# Mutating an antibody Fv against HypC

The target is the hydrogenase maturation factor HypC from Nitrosomonadales: MCMAVPSRIVALDGVMATVESYGCQRQVSLMLLDEEVSIGDYLLVRAGGLAFERIEAEQALQALALMDEIAATDGGDVHTW

The starting Fv, with its heavy chain (HC) and light chain (LC) each numbered sequentially: VH: EVQLLESGGGLVQPGGSLRLSCAASGFTFDVLALAWVRQAPGKGLEWVSLLFILSGRTYYADSVKGRFTISRDNSKNTLFLQMNRLRVEDTAVYFCVRLDEEGELEFDLWGRGTLVTVSS VL: DIQMTQSPSTLSASVGDRVTMTCRASQTVGLLLAWYQQKPGKAPKLLIYQASNLQSGIPSRFSGSGSGTEFTLTISSLQPDDVATYYCQQSLALWTFGLGTKVEIK

Co-folded model of the target and the binder:
Amino acid sequence: MCMAVPSRIVALDGVMATVESYGCQRQVSLMLLDEEVSIGDYLLVRAGGLAFERIEAEQALQALALMDEIAATDGGDVHTW
Amino acid sequence: EVQLLESGGGLVQPGGSLRLSCAASGFTFDVLALAWVRQAPGKGLEWVSLLFILSGRTYYADSVKGRFTISRDNSKNTLFLQMNRLRVEDTAVYFCVRLDEEGELEFDLWGRGTLVTVSS
Amino acid sequence: DIQMTQSPSTLSASVGDRVTMTCRASQTVGLLLAWYQQKPGKAPKLLIYQASNLQSGIPSRFSGSGSGTEFTLTISSLQPDDVATYYCQQSLALWTFGLGTKVEIK
């Protein structure tokens, strides 16, 4: 379950997108987004599969790097909370 | 308390037009979107159209694209459904519904409905 | 286009029975599934959102479960007030309802 992390768009199909984070793909709804998106964009996704915000790639990569540091410190996985 | 009240239903011949209204009250809360859902007599539910309040983006079911237009007035407290080129299969009770503000895509408030009958 | 299939079409049970009904999507919808109750002559009422969350004001005998393509609505102890038709609805790609399950008392 690829929750709570920035997720990269790998495919688009109308009001749906396939996104990927940490090697996990899922379909999400784009209906809450007010702007057009493209393959390669990063989205924030709520639990259940609702994309609610597009974020810049630099912000997404910084957030993912921080999450990787937290996971290494806890000795645990990135949580899907 | 937020309430939704539909009006404008009636009897119309095939090929005719009709305009439904939905009055929304109790605006102490933001509304994410308003929509129309219909139910033919003795049948199930069919989503018809939706309008996001802030962005103005609209969506339509394939069965009504090009014939129906969803809109709202400048006061933003009345939703409309303009129905053109009506067909017998458009006969239904039309419900005005609210999409939840919490960013969940479900209809949490329903009006009582208004009956549209398309018959020659 | 995502199709929603509900079963059974009609369900008869006694007061106090545990009742389950199912909803199947033609492709995964994740957790983006809701359940509605509709009594004759009334507008539908939201019961469950995001597969398993109980809407405010709905009795705790109602529960939802499932994810992806298979979902279940359960009434733990059927009451006379629960006589209604129940609809599921996906919201991943626009909105599509199932055809409903009518619940009756024997």

All structures and binding outcomes here come from computation, and none has been measured.

## HC Y59L and LC L31I

HC Y59 grazes target V15 and M31, while LC L31 packs against target G48. Replacing both is predicted to be strongly deleterious, and no reliable binding pose emerges. A glycine exposes the target's backbone, and isoleucine's branching may fit it poorly, though the lost tyrosine could also matter.

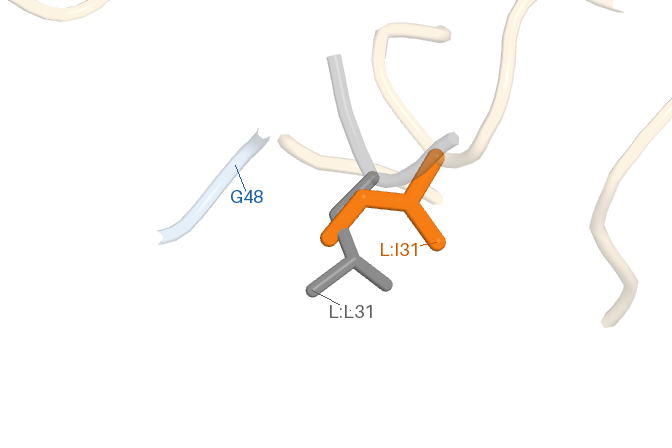
LC L31I beside target G48, with the old side chain gray, the new one orange and target residues blue. These views use one predicted model apiece and draw its polar contacts as dashes; the discussion ignores those that don't recur across predictions.

## HC R57Y, HC E104I and LC L94I

HC R57 hydrogen-bonds to the backbone of target M31 and L33 and forms a salt bridge with D34. HC E104 brushes target L50, and LC L94 rests on target V15. The prediction is severely deleterious, leaving no trustworthy complex. Arginine is my main suspect, since tyrosine lacks its charge and its fan of hydrogen-bond donors.

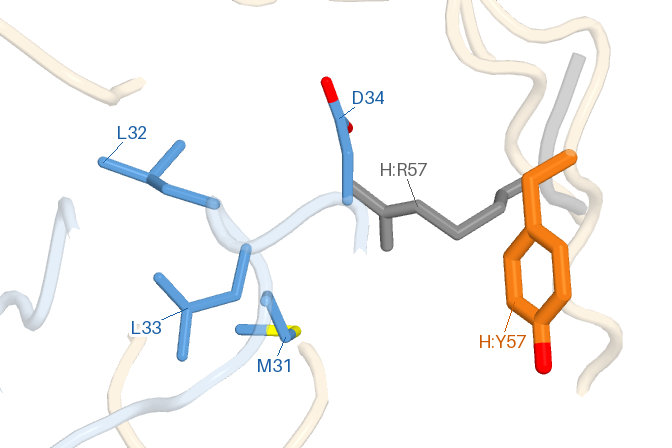
HC R57Y laid onto the incumbent's pose near target M31 to D34.

## LC L32R and LC L92G

LC L32 covers target G48, G49 and L50. LC L92 lies across target M16, Q27, V28 and S29, with a backbone hydrogen bond to S29. This pair is predicted to be highly deleterious, and the model cannot place the Fv with confidence. Putting charge on a nonpolar patch and deleting a well-packed side chain could each be responsible.

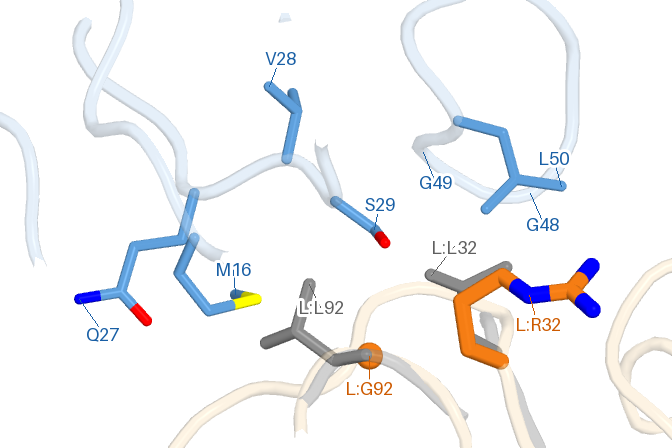
LC L92G and L32R with target M16, Q27 to S29 and G48 to L50.

## HC R57S and LC L92A

These mutations shorten HC R57, the polar link to target M31, L33 and D34, and LC L92, which packs on the target's strands around V28. A strongly deleterious effect is predicted, with no dependable pose. Serine probably cannot span the gap, and alanine would cover little of the strands.

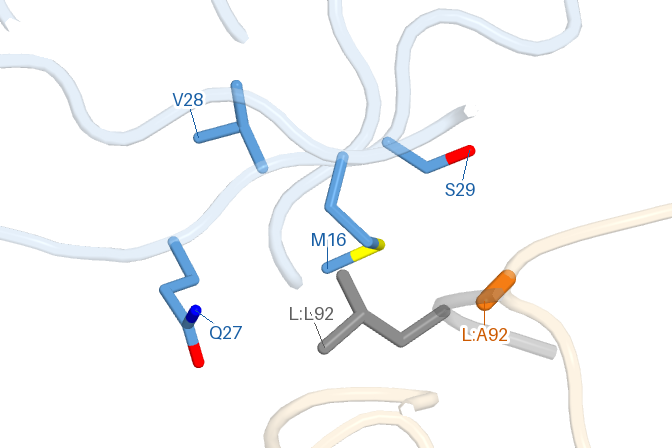
LC L92A facing target M16, Q27, V28 and S29.

## HC Y59N and HC G103K

HC Y59 only skims target V15 and M31, whereas the backbone of HC G103 hydrogen-bonds to target R46. The combination is predicted to be very deleterious and yields no convincing complex. Any side chain at 103 may disturb the loop, and lysine also brings positive charge toward an arginine.

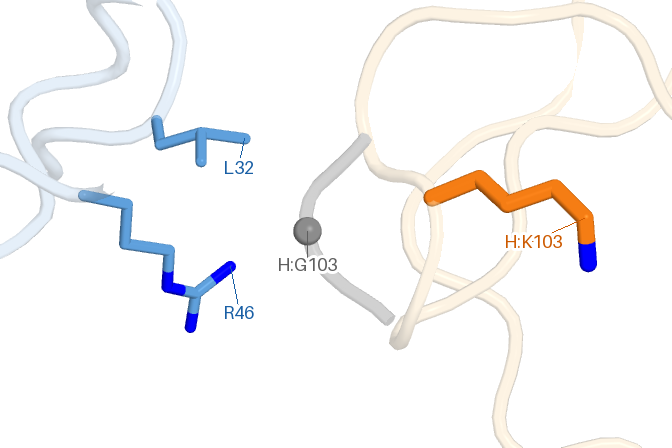
HC G103K laid onto the incumbent's pose near target L32 and R46.

## HC L32F, LC L32R and LC S91A

HC L32 lightly touches target L32, LC L32 packs on target G48 to L50, and LC S91 grazes target S29 and M31. The result is predicted to be severely deleterious, without a credible pose. LC L32R is shared with an earlier design, which suggests this patch dislikes charge, though the mutation is not isolated.

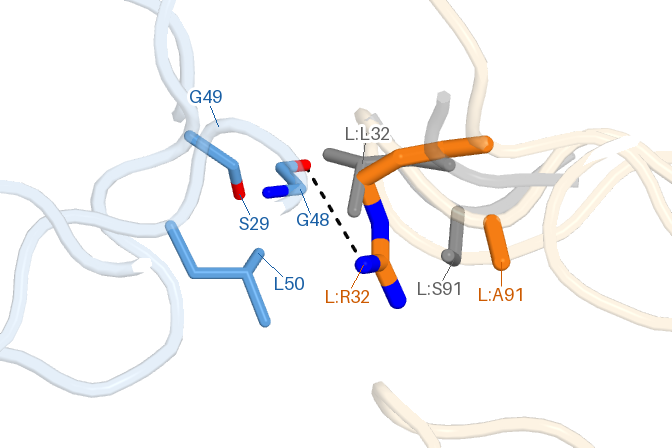
LC L32R and S91A near target S29, G48, G49 and L50.

## HC S55F and LC L92I

HC S55 just reaches target D34, and LC L92 sits on target M16 and Q27 to S29. This design is predicted to be beneficial and becomes the incumbent.

HC F55 packs against D34, while LC I92 keeps the leucine's contacts. HC Y59 settles onto target M31 and LC L31 gains a backbone hydrogen bond with target G48, although HC R57 loses its salt bridge. Closer packing may outweigh that loss, but neither mutation can claim sole credit.

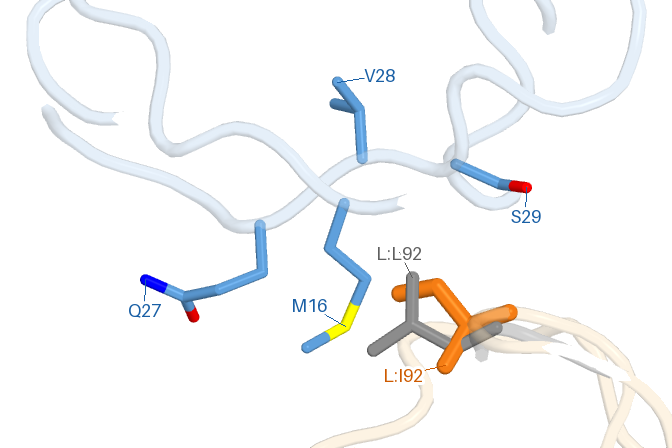
LC L92I against target M16, Q27, V28 and S29.

## LC G30A and LC L94I

In the incumbent, LC G30 is in marginal contact with target G48, as is LC L94 with target V15 and M31. Mutating them is predicted to be deleterious. LC A30 brushes target Q27, G48 and G49, and LC I94 remains peripheral. HC Y59 stops packing on target M31, perhaps reflecting a small shift, but the contacts explain little.

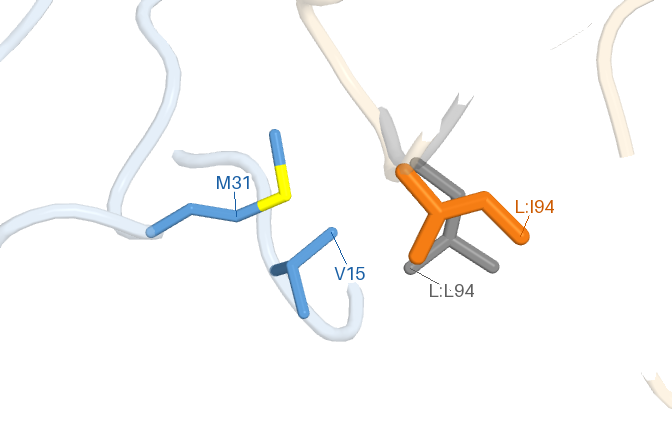
LC L94I near target V15 and M31.

## HC L105F and LC L31H

HC L105 packs on target L32 and L50, and LC L31 meets target G48 through both packing and a backbone hydrogen bond. The pair is predicted to be strongly deleterious.

HC F105 adds target M31 to its contacts, but LC H31 has no stable partner. Packing also disappears between HC F52 and target L32, LC T28 and target Q27, and LC L32 and target G48. Either ring may be prying the surfaces apart.

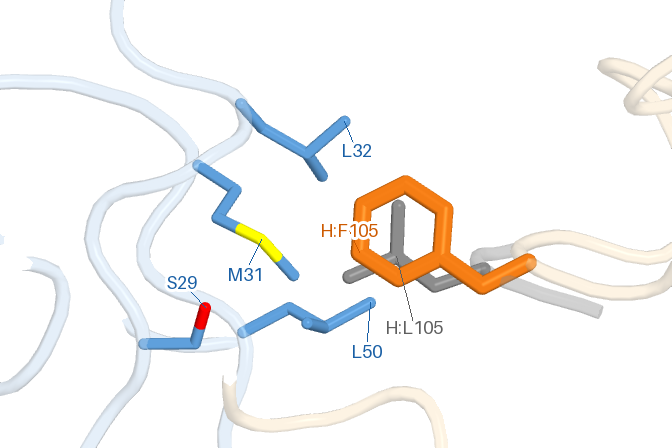
HC L105F among target S29, M31, L32 and L50.

## HC F55R, HC R57Y and LC I92Q

HC F55 and R57 both lean on target D34, with R57 also bonding to the target L33 backbone. LC I92 covers target M16 and Q27 to S29. Here the prediction is highly deleterious, and the pose is unreliable. An arginine at 55 apparently cannot rescue these changes, and glutamine may be too polar for position 92.

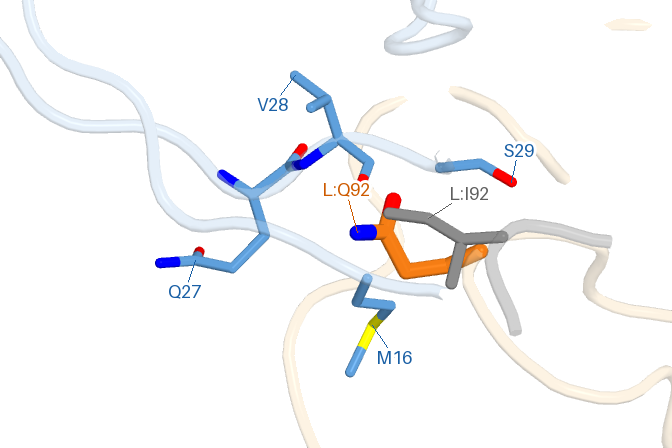
LC I92Q laid onto the incumbent's pose at target M16 and Q27 to S29.

## LC V29N and LC L32M

LC V29 skims target G48, while LC L32 packs on target G48 and L50. These mutations are predicted to be deleterious. Both new residues keep those contacts, but LC I92 slides from target Q27 and V28 toward G49. I suspect a reshaped CDR-L1 displaces its neighboring loop.

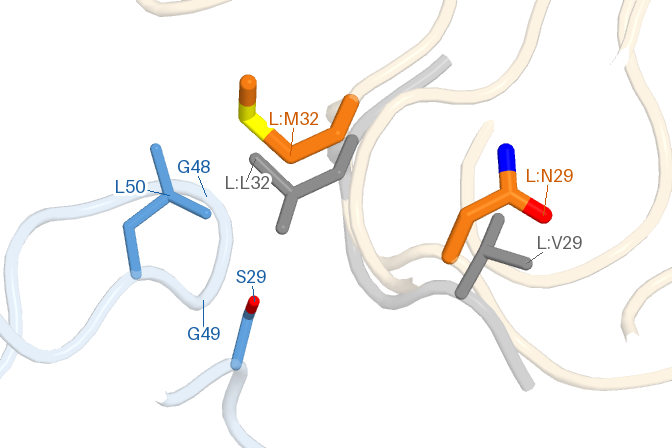
LC L32M and V29N near target S29 and G48 to L50.

## LC Q27F and LC I92F

LC Q27 hardly reaches target M16, and LC I92 lies over target M16 and Q27 to S29. Introducing both phenylalanines is predicted to be beneficial, giving a new incumbent.

LC F27 packs on target M16 and Q27, and LC F92 retains its predecessor's contacts, including the S29 hydrogen bond. LC L94 gains packing on target M31, while HC F52 loosens from target L32 and LC L32 from target G48. Broad, flat rings plausibly suit these exposed strands, though their contributions cannot be separated.

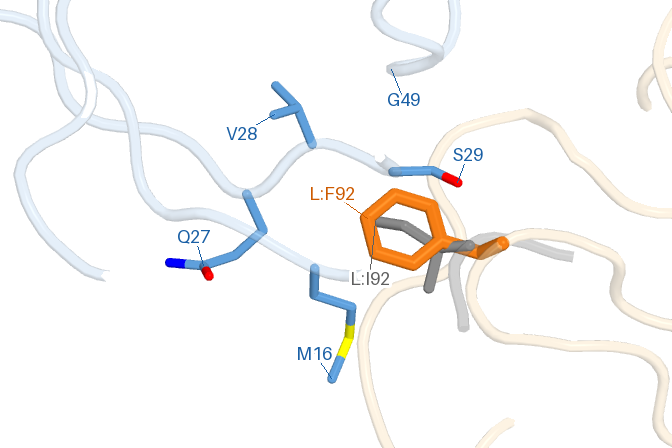
LC I92F with target M16, Q27 to S29 and G49.

## HC F55S, HC E104D and LC W95F

At this point HC F55 packs on target D34, HC E104 on target L50 and LC W95 on target M31. The three mutations, one restoring the original serine, are predicted to be beneficial and are carried forward.

Each smaller residue keeps its partner, and HC D104 adds a salt bridge with target R46. The shorter acid may position its carboxylate better, although the other mutations could contribute. The ring at HC 55 seems dispensable here.

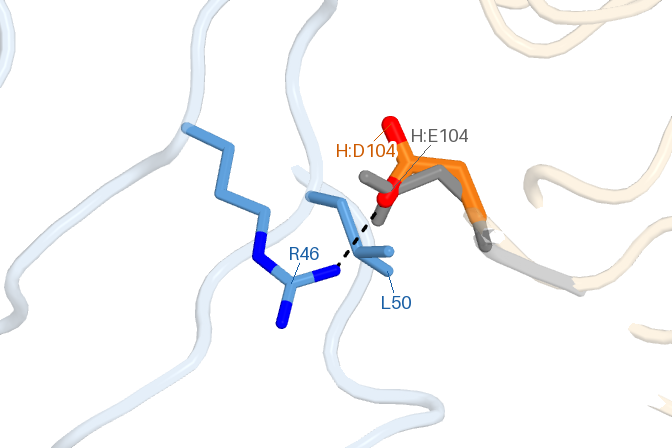
HC E104D beside target R46 and L50.

## HC R57Y and HC L105Y

In this incumbent HC R57 bonds to the backbone of target M31 and L33 and again pairs with D34. HC L105 packs on target M31 and L50. The two tyrosines are predicted to be severely deleterious.

HC Y57 merely packs on D34, and HC Y105 trades target M31 for L32. Despite some new packing elsewhere, HC G103 loses its bond to target R46 and HC D104 leaves target L50. Lost polar anchoring and a crowded CDR-H3 are both plausible causes.

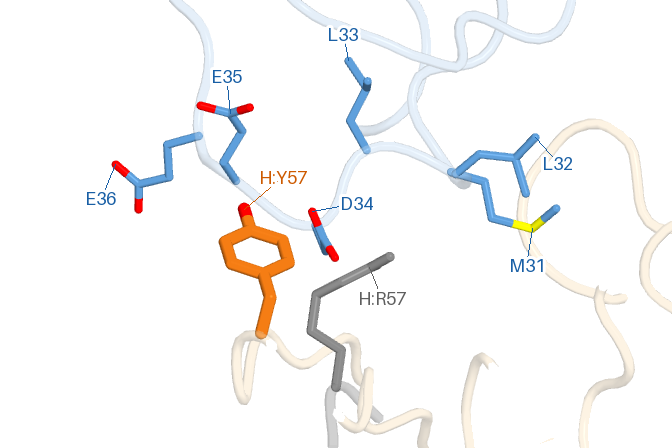
HC R57Y alongside target M31 to E36.

## HC F52T and HC G103D

HC F52 now only brushes target M31 and L32, and HC G103 holds target R46 through its backbone. A strongly deleterious outcome is predicted. Neither replacement makes a lasting target contact. Since designs with either charge at 103 fare badly, the loop probably needs glycine's flexibility, though the missing ring may also count.

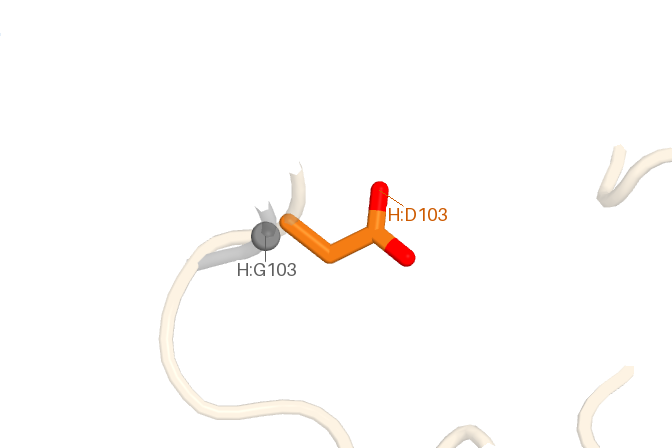
HC G103D, with no target residue close enough to be drawn.

## HC R57Y and LC L31N

HC R57 ties down target M31, L33 and D34, while LC L31 packs and hydrogen-bonds at target G48. This design is predicted to be very deleterious.

HC Y57 only grazes L33 and D34, and LC N31 disengages. HC F52 regains packing on target L32, but hydrogen bonds from HC G103 to target R46 and LC Q50 to target A47 vanish. Weakening two separate anchors likely loosens the interface.

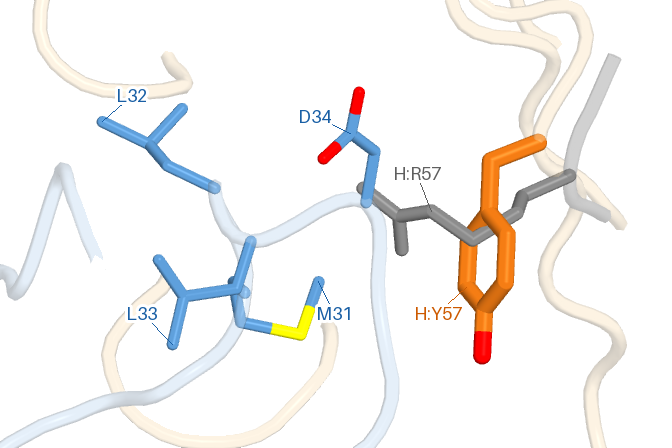
HC R57Y near target M31, L32, L33 and D34.

## HC F52M, LC F92Y and LC F95M

HC F52 skims target M31 and L32, LC F92 covers target M16 and Q27 to S29, and LC F95 packs on target M31. The set is predicted to be highly deleterious, with no reliable pose. Flexible methionines may cradle M31 less well than rings, or the added hydroxyl at 92 may not fit.

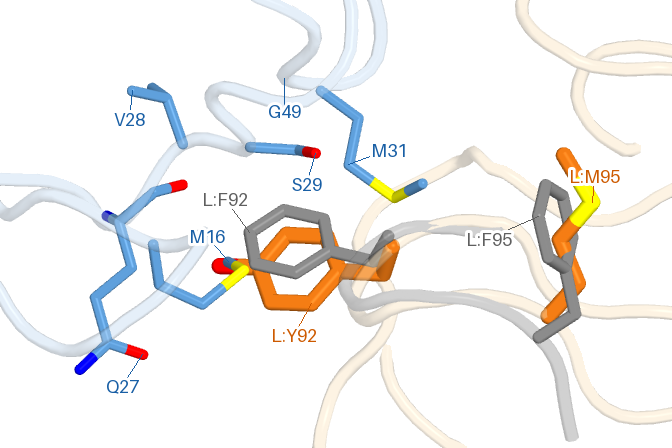
LC F92Y and F95M with target M16, Q27 to S29, M31 and G49.

## What HypC asks of a binder

The best design carries HC E104D with LC Q27F, L92F and W95F. It has a confidently modelled interface and is predicted to bind far better than the start.

Its sequence is: VH: EVQLLESGGGLVQPGGSLRLSCAASGFTFDVLALAWVRQAPGKGLEWVSLLFILSGRTYYADSVKGRFTISRDNSKNTLFLQMNRLRVEDTAVYFCVRLDEEGDLEFDLWGRGTLVTVSS VL: DIQMTQSPSTLSASVGDRVTMTCRASFTVGLLLAWYQQKPGKAPKLLIYQASNLQSGIPSRFSGSGSGTEFTLTISSLQPDDVATYYCQQSFALFTFGLGTKVEIK

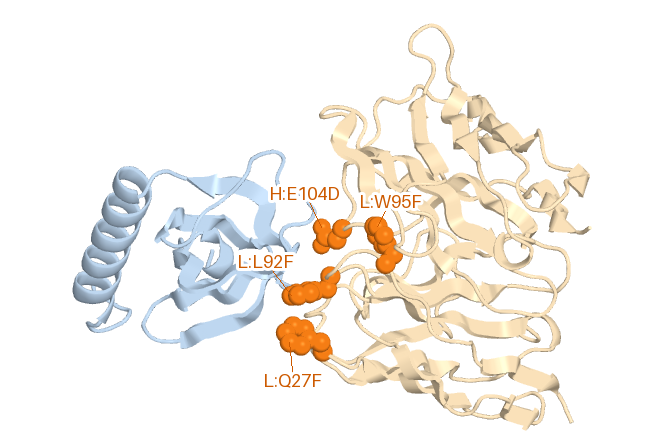
The final complex, with the target pale blue, the binder pale orange and side chains that differ from the start as orange spheres.

The predictions favor nonpolar cover for the target's strands at M16 and Q27 to S29, best supplied here by phenylalanines at LC 27 and 92. They favor leucines at LC 31, LC 32 and HC 105 against target G48 and L50, with LC L94 and F95 joining HC L105 around target M31. The preferred polar anchors are arginine at HC 57, for the target's loop backbone and D34, and glycine at HC 103 with aspartate at 104, for target R46.

They disfavor replacing that arginine or glycine, small or polar residues at LC 92, charge at LC 32, rings at HC 105 and even conservative changes at LC 31. Because every design combines mutations, each single-position preference remains an inference.